Designing a minibinder for a Siccibacter cyclic nucleotide-binding protein

Target, the cyclic nucleotide-binding protein from Siccibacter: MSALKPGPQDAGLMPEPNKPRQDIHLLIQHLSDASNKVLTQKRKSFNFIKGQENQCFLLLKGSVSLYRTSDGIILSSERAPYIFGLSSQNSVSQHLYLRTEEDSLIGMLPFSEAKRIIKTNNLWESYANLLIYNASRIYSHCVAISQLSSYEIIKRQLLQLHNEPIGIRQNITAANYILSRTFLSRSGVMRILSRLKADGHITAERGILLSINNLPDNY

Starting binder: MRRSKRRFKRPMKRVMELVARLMEIFKRRDDGDDGGEEEIKKAIEKLEELMKELLKIMISSRLRR

A model of the two together, with the target as the first chain:
Amino acid sequence: MSALKPGPQDAGLMPEPNKPRQDIHLLIQHLSDASNKVLTQKRKSFNFIKGQENQCFLLLKGSVSLYRTSDGIILSSERAPYIFGLSSQNSVSQHLYLRTEEDSLIGMLPFSEAKRIIKTNNLWESYANLLIYNASRIYSHCVAISQLSSYEIIKRQLLQLHNEPIGIRQNITAANYILSRTFLSRSGVMRILSRLKADGHITAERGILLSINNLPDNY
Amino acid sequence: MRRSKRRFKRPMKRVMELVARLMEIFKRRDDGDDGGEEEIKKAIEKLEELMKELLKIMISSRLRR
Repeated sequence: MSALKPGPQDAGLMPEPNKPRQDIHLLIQHLSDASNKVLTQKRKSFNFIKGQENQCFLLLKGSVSLYRTSDGIILSSERAPYIFGLSSQNSVSQHLYLRTEEDSLIGMLPFSEAKRIIKTNNLWESYANLLIYNASRIYSHCVAISQLSSYEIIKRQLLQLHNEPIGIRQNITAANYILSRTFLSRSGVMRILSRLKADGHITAERGILLSINNLPDNY
Repeated sequence: MRRSKRRFKRPMKRVMELVARLMEIFKRRDDGDDGGEEEIKKAIEKLEELMKELLKIMISSRLRR
């Protein structure tokens, strides 16, 4: 019925991957009892290394983003249910951190314990499906930062912003949404947004995106 | 002079090959084939290494003008 047309809009980008919710639920069912649960408010940060062990994080309620330590750019965001840190990250862990975007329930356990439980309960297929999802998300991000023009990146972010829940759309300027998620300069972003608004391709009020009329393929 | 485009090409191709292999294994298991557990584990290990390589690139990426 509602067949998706993923390729045409994104000039060589992959379609959005389907989040493997059933596999994530199954993994959480087996991992949750081994985790220490923390109820947190928004903007609580977590490091992947605790003592000498990498940590795995079960996102049971709320939402969490993965940040780059050097400049605080958001590399990815997920809503519950999800699992962060369920892969070997030894050489990169100190350059990344997690932060809650809303009140959240987080389960924490060592990565080594999570892997032991996966092995003991033969959860390899669900684990692989989660990794496939992660790989697809990383692939799309790498394509965007390496192959797209500044306009193409901004177009992608505007379309993504327009599909966000109303609570996000009405509470962040288009410029700040783009800047927190991309490696683009403020001056470059503002120049393109101002031109799009002046040419009638978008409407905005006090920087808040209101509508997208049409976004040209090249700008 | 930076050539960030080339840094992603090789790992991205290998990621997609591993994803395709895993999907084929899972299709056979849905059809009742009991084999492939060791192949799944090996593919997972390779995928973990490639994802780490891609993360390193994203960690080192710089602002554009």

Every structure and binding outcome here comes from computation, and none has been measured.

Round 1. Do V15L and I59E together weaken or strengthen the binder's association with the target? Prediction: They weaken it greatly, so the starting binder remains the template, the design on which new mutations are made. In the binder's first helix, V15 only grazes target A135, while L15 reaches target Y139. In the second helix, I59 rests against target V92, H95 and L96 and makes a backbone hydrogen bond to R68. E59 exchanges these contacts for a salt bridge with R68 and a hydrogen bond to target S70. The salt bridge from binder E48 to target K115 also disappears. The new polar bonds may be poor payment for uncovering a largely nonpolar patch, though the two mutations are not tested apart.

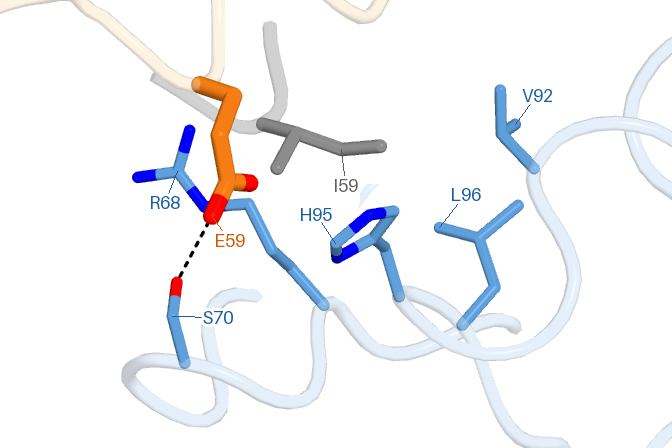
I59E beside target R68, S70, V92, H95 and L96, with the old side chain in gray, the new one in orange and target residues in blue. Throughout, dashed lines are the polar contacts of just the one model drawn; the text goes by what most predictions agree on, which may be fewer bonds.

Round 2. Would L47V strengthen the binder's grip on the target? Prediction: No, it weakens the grip, and the template keeps L47. Leucine and valine both touch target L131 from this second-helix position. Some contacts form elsewhere, while binder M58 loses target I138. Valine is shorter and less favorable in a helix, so it may fill the space less well or support the helix less firmly, even with the same partner.

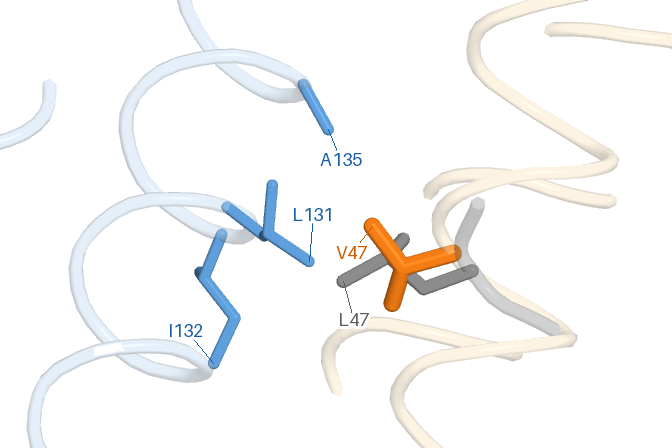
L47V with target L131, I132 and A135.

Round 3. True or false: a variant with L63F and R64Q would outperform the template in binding the target. Prediction: False, the two would roughly tie, and the template stays as it is. Both positions lie in the binder's C-terminal loop. F63 leans on target F183, as L63 does. R64 hydrogen-bonds to the backbones of target L148 and F183 and touches L184, whereas Q64 merely brushes F183. The lost bonds do not show up in the outcome. Either they are worth little, or the larger aromatic side chain at 63 compensates.

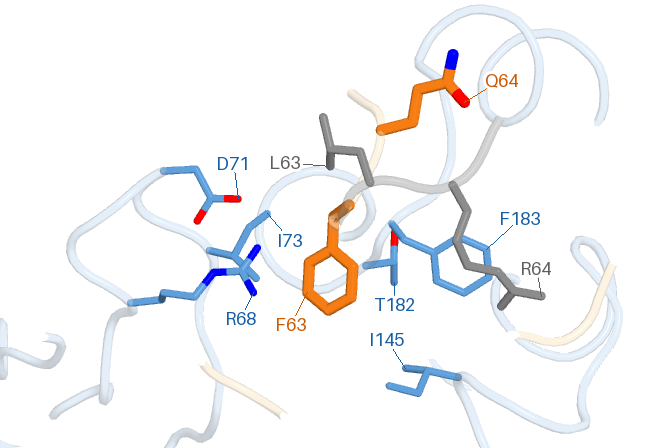
L63F and R64Q, with the old binder laid onto the new pose, near target R68, I145, T182 and F183.

Round 4. Do R29N and E37F make this a better binder? Prediction: No, a worse one, and neither is kept. R29, in the first helix, makes faint contact with target E125, and N29 has no lasting partner. E37, in the second helix, skims target N122 and W124, while F37 settles against N122. Removing a positive charge near E125 could be costly, and a phenylalanine may gain little from lying against a polar asparagine. The pairing leaves open which matters more.

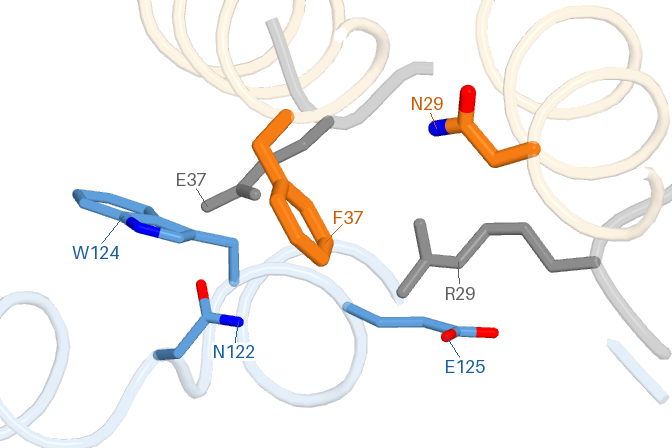
R29N and E37F near target N122, W124 and E125.

Round 5. Does L47D weaken or strengthen the association with the target? Prediction: It weakens it severely, and L47 stays. Where the template sets leucine against target L131, the aspartate variant cannot be placed on the target with confidence, so there are no new contacts to interpret. Burying a charge against a nonpolar surface is generally expensive, and aspartate is also a poor helix former. Together with the milder loss from valine, this suggests that position 47 needs a hydrophobic side chain with leucine's reach.

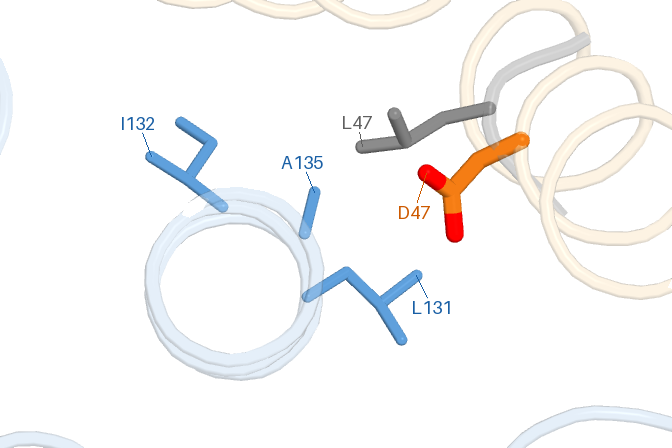
L47D with target L131, I132 and A135.

Round 6. Would M1G and L55M tighten the binder's hold? Prediction: Yes, they strengthen binding, and this variant becomes the template. Neither methionine nor glycine at the binder's N-terminus holds on to the target. In the second helix, L55 touches target I138, and M55 keeps that contact while extending to V92 and L96. Binder E48 also picks up target S87. Methionine's long, flexible side chain seems suited to spanning these nonpolar residues, which makes L55M the likelier source of the gain, although it is not tested alone.

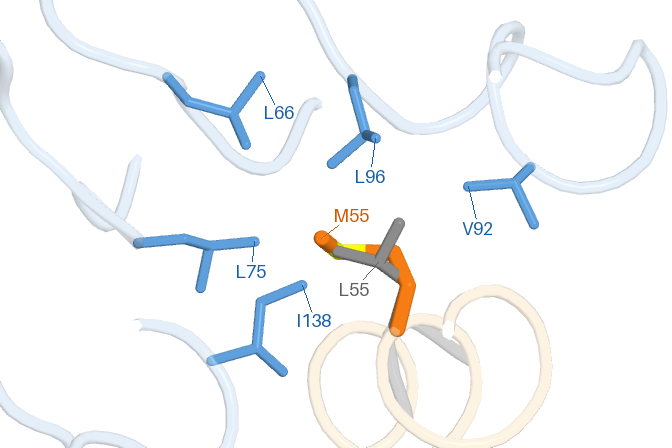
L55M among target L66, L75, V92, L96 and I138.

Round 7. True or false: the K41F variant would bind the target better than the template does. Prediction: False, it would underperform, so K41 is retained. Both side chains lie against target W124 from the second helix. Farther away, binder F8 gains target Y139 and V143, and binder M58 loses target C142. These shifts offer no clear explanation. Lysine can lay its carbon chain along a tryptophan ring while keeping its charged tip in water, which may suit this position better than a wholly nonpolar ring.

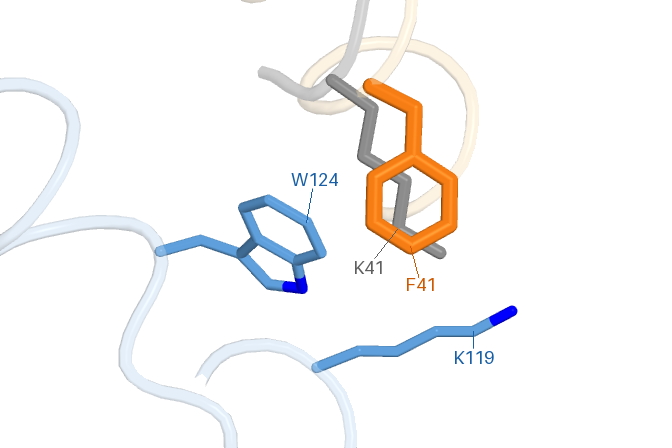
K41F beside target K119 and W124.

Round 8. Do M12Y and E49T improve the binder? Prediction: No, they make it worse, and both are dropped. M12, in the first helix, contacts target Y139, and Y12 adds target M14. Position 49, in the second helix, has no stable target contact with either side chain. In the variant, binder K41 sits close to the like-charged target K119, and binder E48 loses target S87. The stiff tyrosine could fit less comfortably than methionine, or threonine could weaken the helix. An added contact does not by itself ensure a gain.

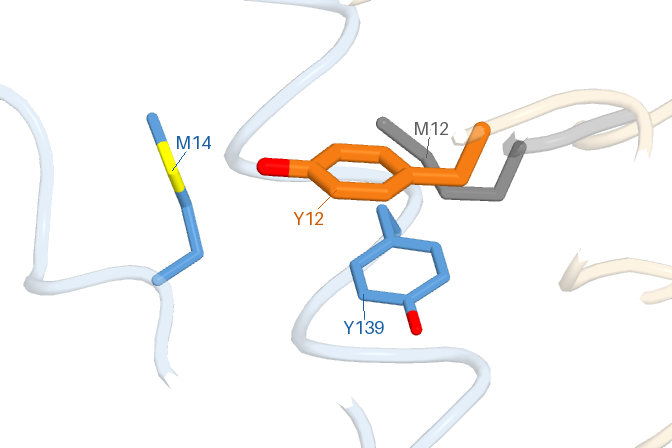
M12Y with target M14 and Y139.

Round 9. Do V19I and R62K weaken or strengthen the association? Prediction: They strengthen it, and both enter the template. In the first helix, I19 meets target I132 just as V19 does, but with an extra carbon. In the C-terminal loop, K62 is as marginal a neighbor of target F183 as R62. Along the second helix, binder L47 gains target A135, E48 gains L131, and M51 gains I138 as M58 loses it. A slightly fuller side chain at 19 may seat the helices more snugly, but its effect cannot be separated from that of R62K.

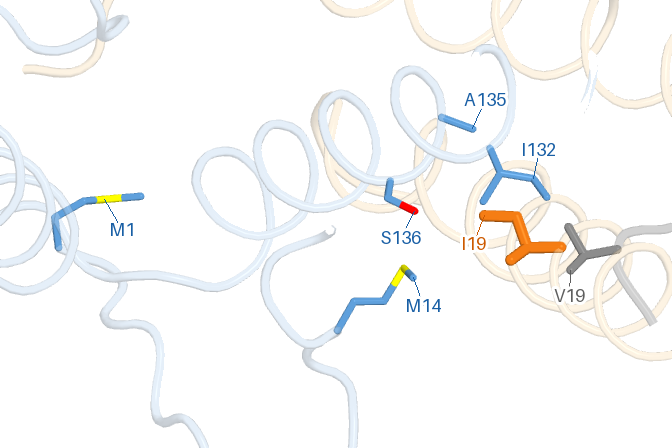
V19I near target M14, I132, A135 and S136.

Round 10. Would I40R strengthen the binder's grip? Prediction: No, it weakens the grip sharply, and the template is unchanged. I40, in the second helix, rests on target W124, while R40 finds no consistent partner. Other contacts go too, including binder F26 with target N129 and binder I44 with target L131. The compact, nonpolar isoleucine appears to secure this end of the interface in a way that a long, charged arginine cannot.

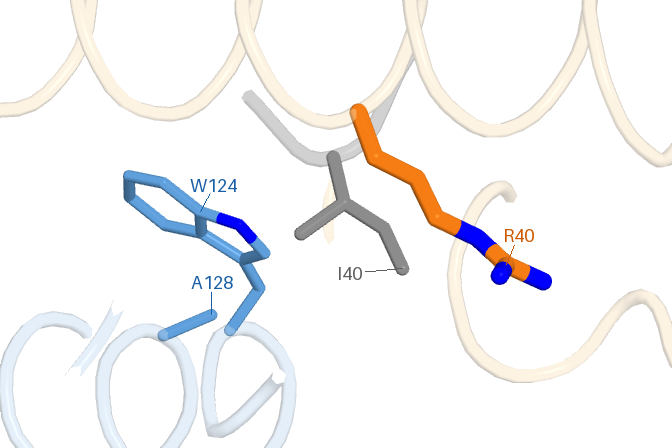
I40R with target W124 and A128.

Round 11. True or false: a variant with F8T and F26H would outperform the template. Prediction: False, it would fall far short, and both phenylalanines stay. They sit toward opposite ends of the first helix. F8 covers target C142, I145 and S146, whereas T8 retains only S146, to which it hydrogen-bonds. F26 lies across target E125, A128, N129 and I132. H26 keeps E125 and A128 and hydrogen-bonds to N129, but loses I132, which binder M23 now touches. Each mutation gives up nonpolar coverage for a hydrogen bond. That exchange probably underlies the loss, though either site could carry most of it.

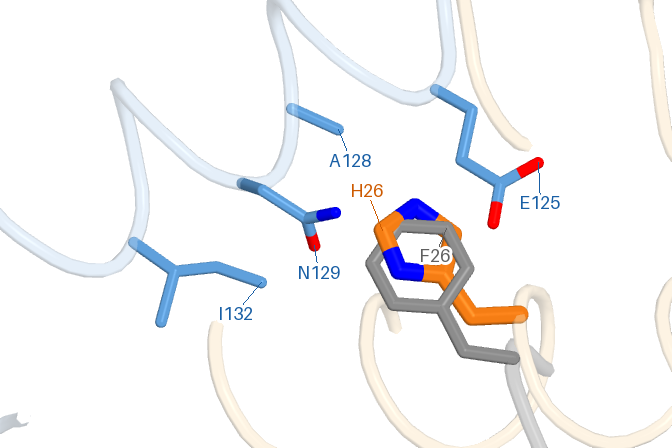
F26H against target E125, A128, N129 and I132.

Round 12. Does M58I make this a better binder? Prediction: Yes, it does, and I58 joins the template. Near the end of the second helix, M58 touches target L75, H141 and C142, and its backbone hydrogen-bonds to target R68. I58 preserves all of this and adds target I145. As the only mutation, it can take the credit. The branched, less flexible isoleucine may fit this pocket more closely and give up less freedom on binding.

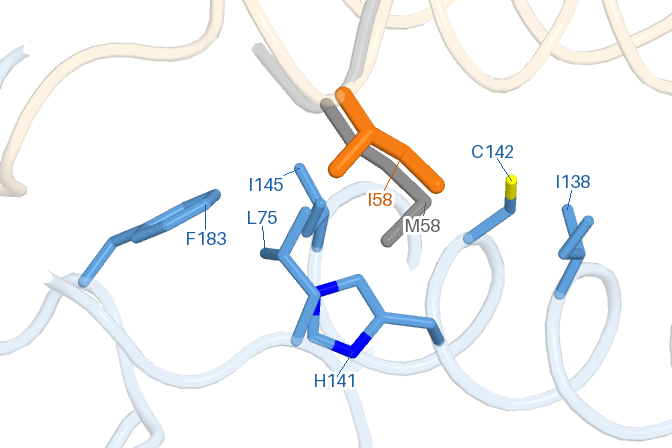
M58I surrounded by target L75, I138, H141, C142, I145 and F183.

Round 13. Do I58M and R64A weaken or strengthen the association with the target? Prediction: They weaken it, so I58 and R64 remain. The restored M58 has the same partners as I58, this time including target I145, so that contact alone is unlikely to explain isoleucine's advantage. In the loop, R64 hydrogen-bonds to the backbones of target A144, I145, L148 and F183 and touches L184. A64 only brushes target F183 and S185. Losing those bonds may hurt, but undoing round 12 could account for the decline, and round 3 shows that R64 can be replaced without a net penalty when F63 is present.

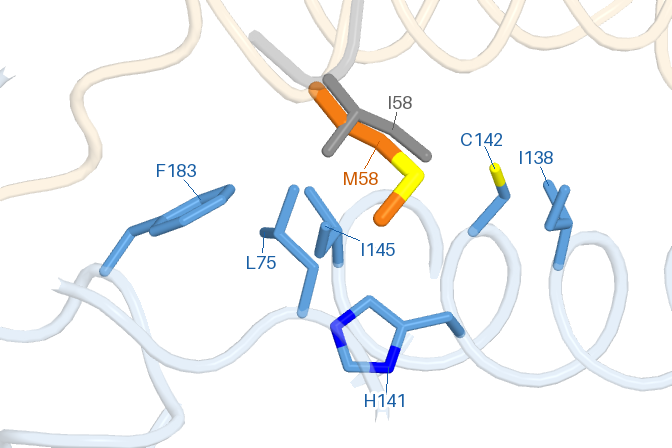
I58M within the site formed by target L75, I138, H141, C142, I145 and F183.

Round 14. Would L22Y and K41W give the binder a firmer grip? Prediction: No, they loosen it greatly, and neither is carried forward. In the first helix, L22 touches target I132, and Y22 adds A128. In the second, W41 spreads beyond lysine's partner, target W124, to I118, K119 and Y127. Meanwhile, the first helix loses contacts between binder M12 and target V143, I19 and I132, and F26 and N129. The bulky rings may push that helix out of position. Both aromatic replacements at 41 appear in weaker designs, though Y22 could be responsible for much of this loss.

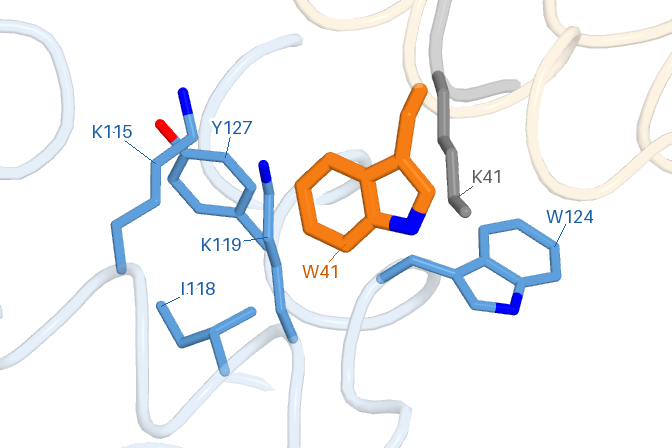
K41W beside target K115, I118, K119, W124 and Y127.

Round 15. True or false: the R2E variant would outperform the template in binding the target. Prediction: False, the two would be about level, and R2 stays. At the start of the first helix, neither arginine nor glutamate makes a persistent contact with the target. That is probably why even a reversal of charge has so little effect.

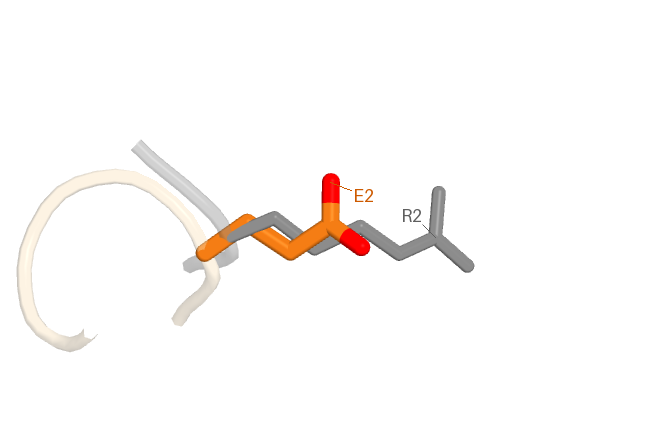
R2E, with no target residue close enough to be drawn.

The best design overall is the template from round 12, which carries M1G, V19I, L55M, M58I and R62K. It is predicted to bind far better than the starting binder, and its interface is modelled with confidence.

Final binder: GRRSKRRFKRPMKRVMELIARLMEIFKRRDDGDDGGEEEIKKAIEKLEELMKELMKIIISSKLRR

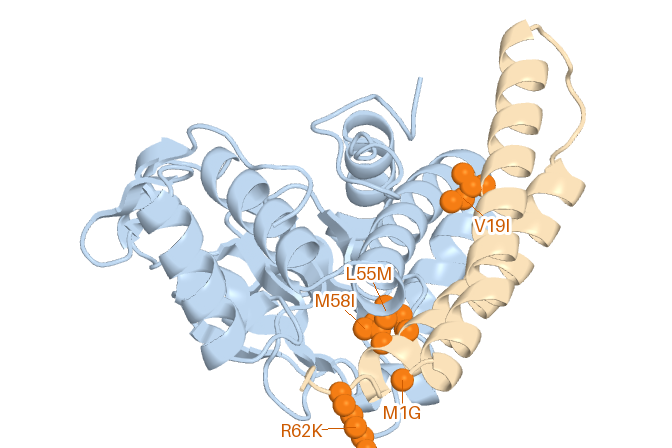
The whole final complex, with the target in pale blue, the binder in pale orange and the side chains that differ from the start as orange spheres.

For this target, the predictions favor two helices that lay nonpolar side chains along the stretch from target W124 to S146. The clearest evidence is in the binder's second helix: isoleucine at 40 against target W124, leucine at 47 against L131 and A135, and isoleucine at 58 among L75, H141, C142 and I145. Paired mutations also support a flexible methionine at 55 and isoleucine at 59, both reaching target V92 and L96. In the first helix, they point to phenylalanines at 8 and 26, methionine at 12 against target Y139, and isoleucine at 19 and leucine at 22 against target I132.

Binder I44 and M51 fill out the modelled nonpolar face, and E48 forms a salt bridge with target K115, but none of these is tested by mutation. Lysine is preferred to phenylalanine at 41. The loop holds target F183 through a hydrophobic residue at 63, while R64 supplies hydrogen bonds of uncertain value, and position 2 tolerates either charge.

The predictions argue against charges at binder positions 40 and 47 and against shortening the side chain at 47. With less certainty, they discourage trading nonpolar contacts for polar bonds at 8, 26 or 59, and adding aromatic bulk at 12, 22 or 41. Every predicted gain comes from a variant with a modest hydrophobic-for-hydrophobic swap at a position already touching the target.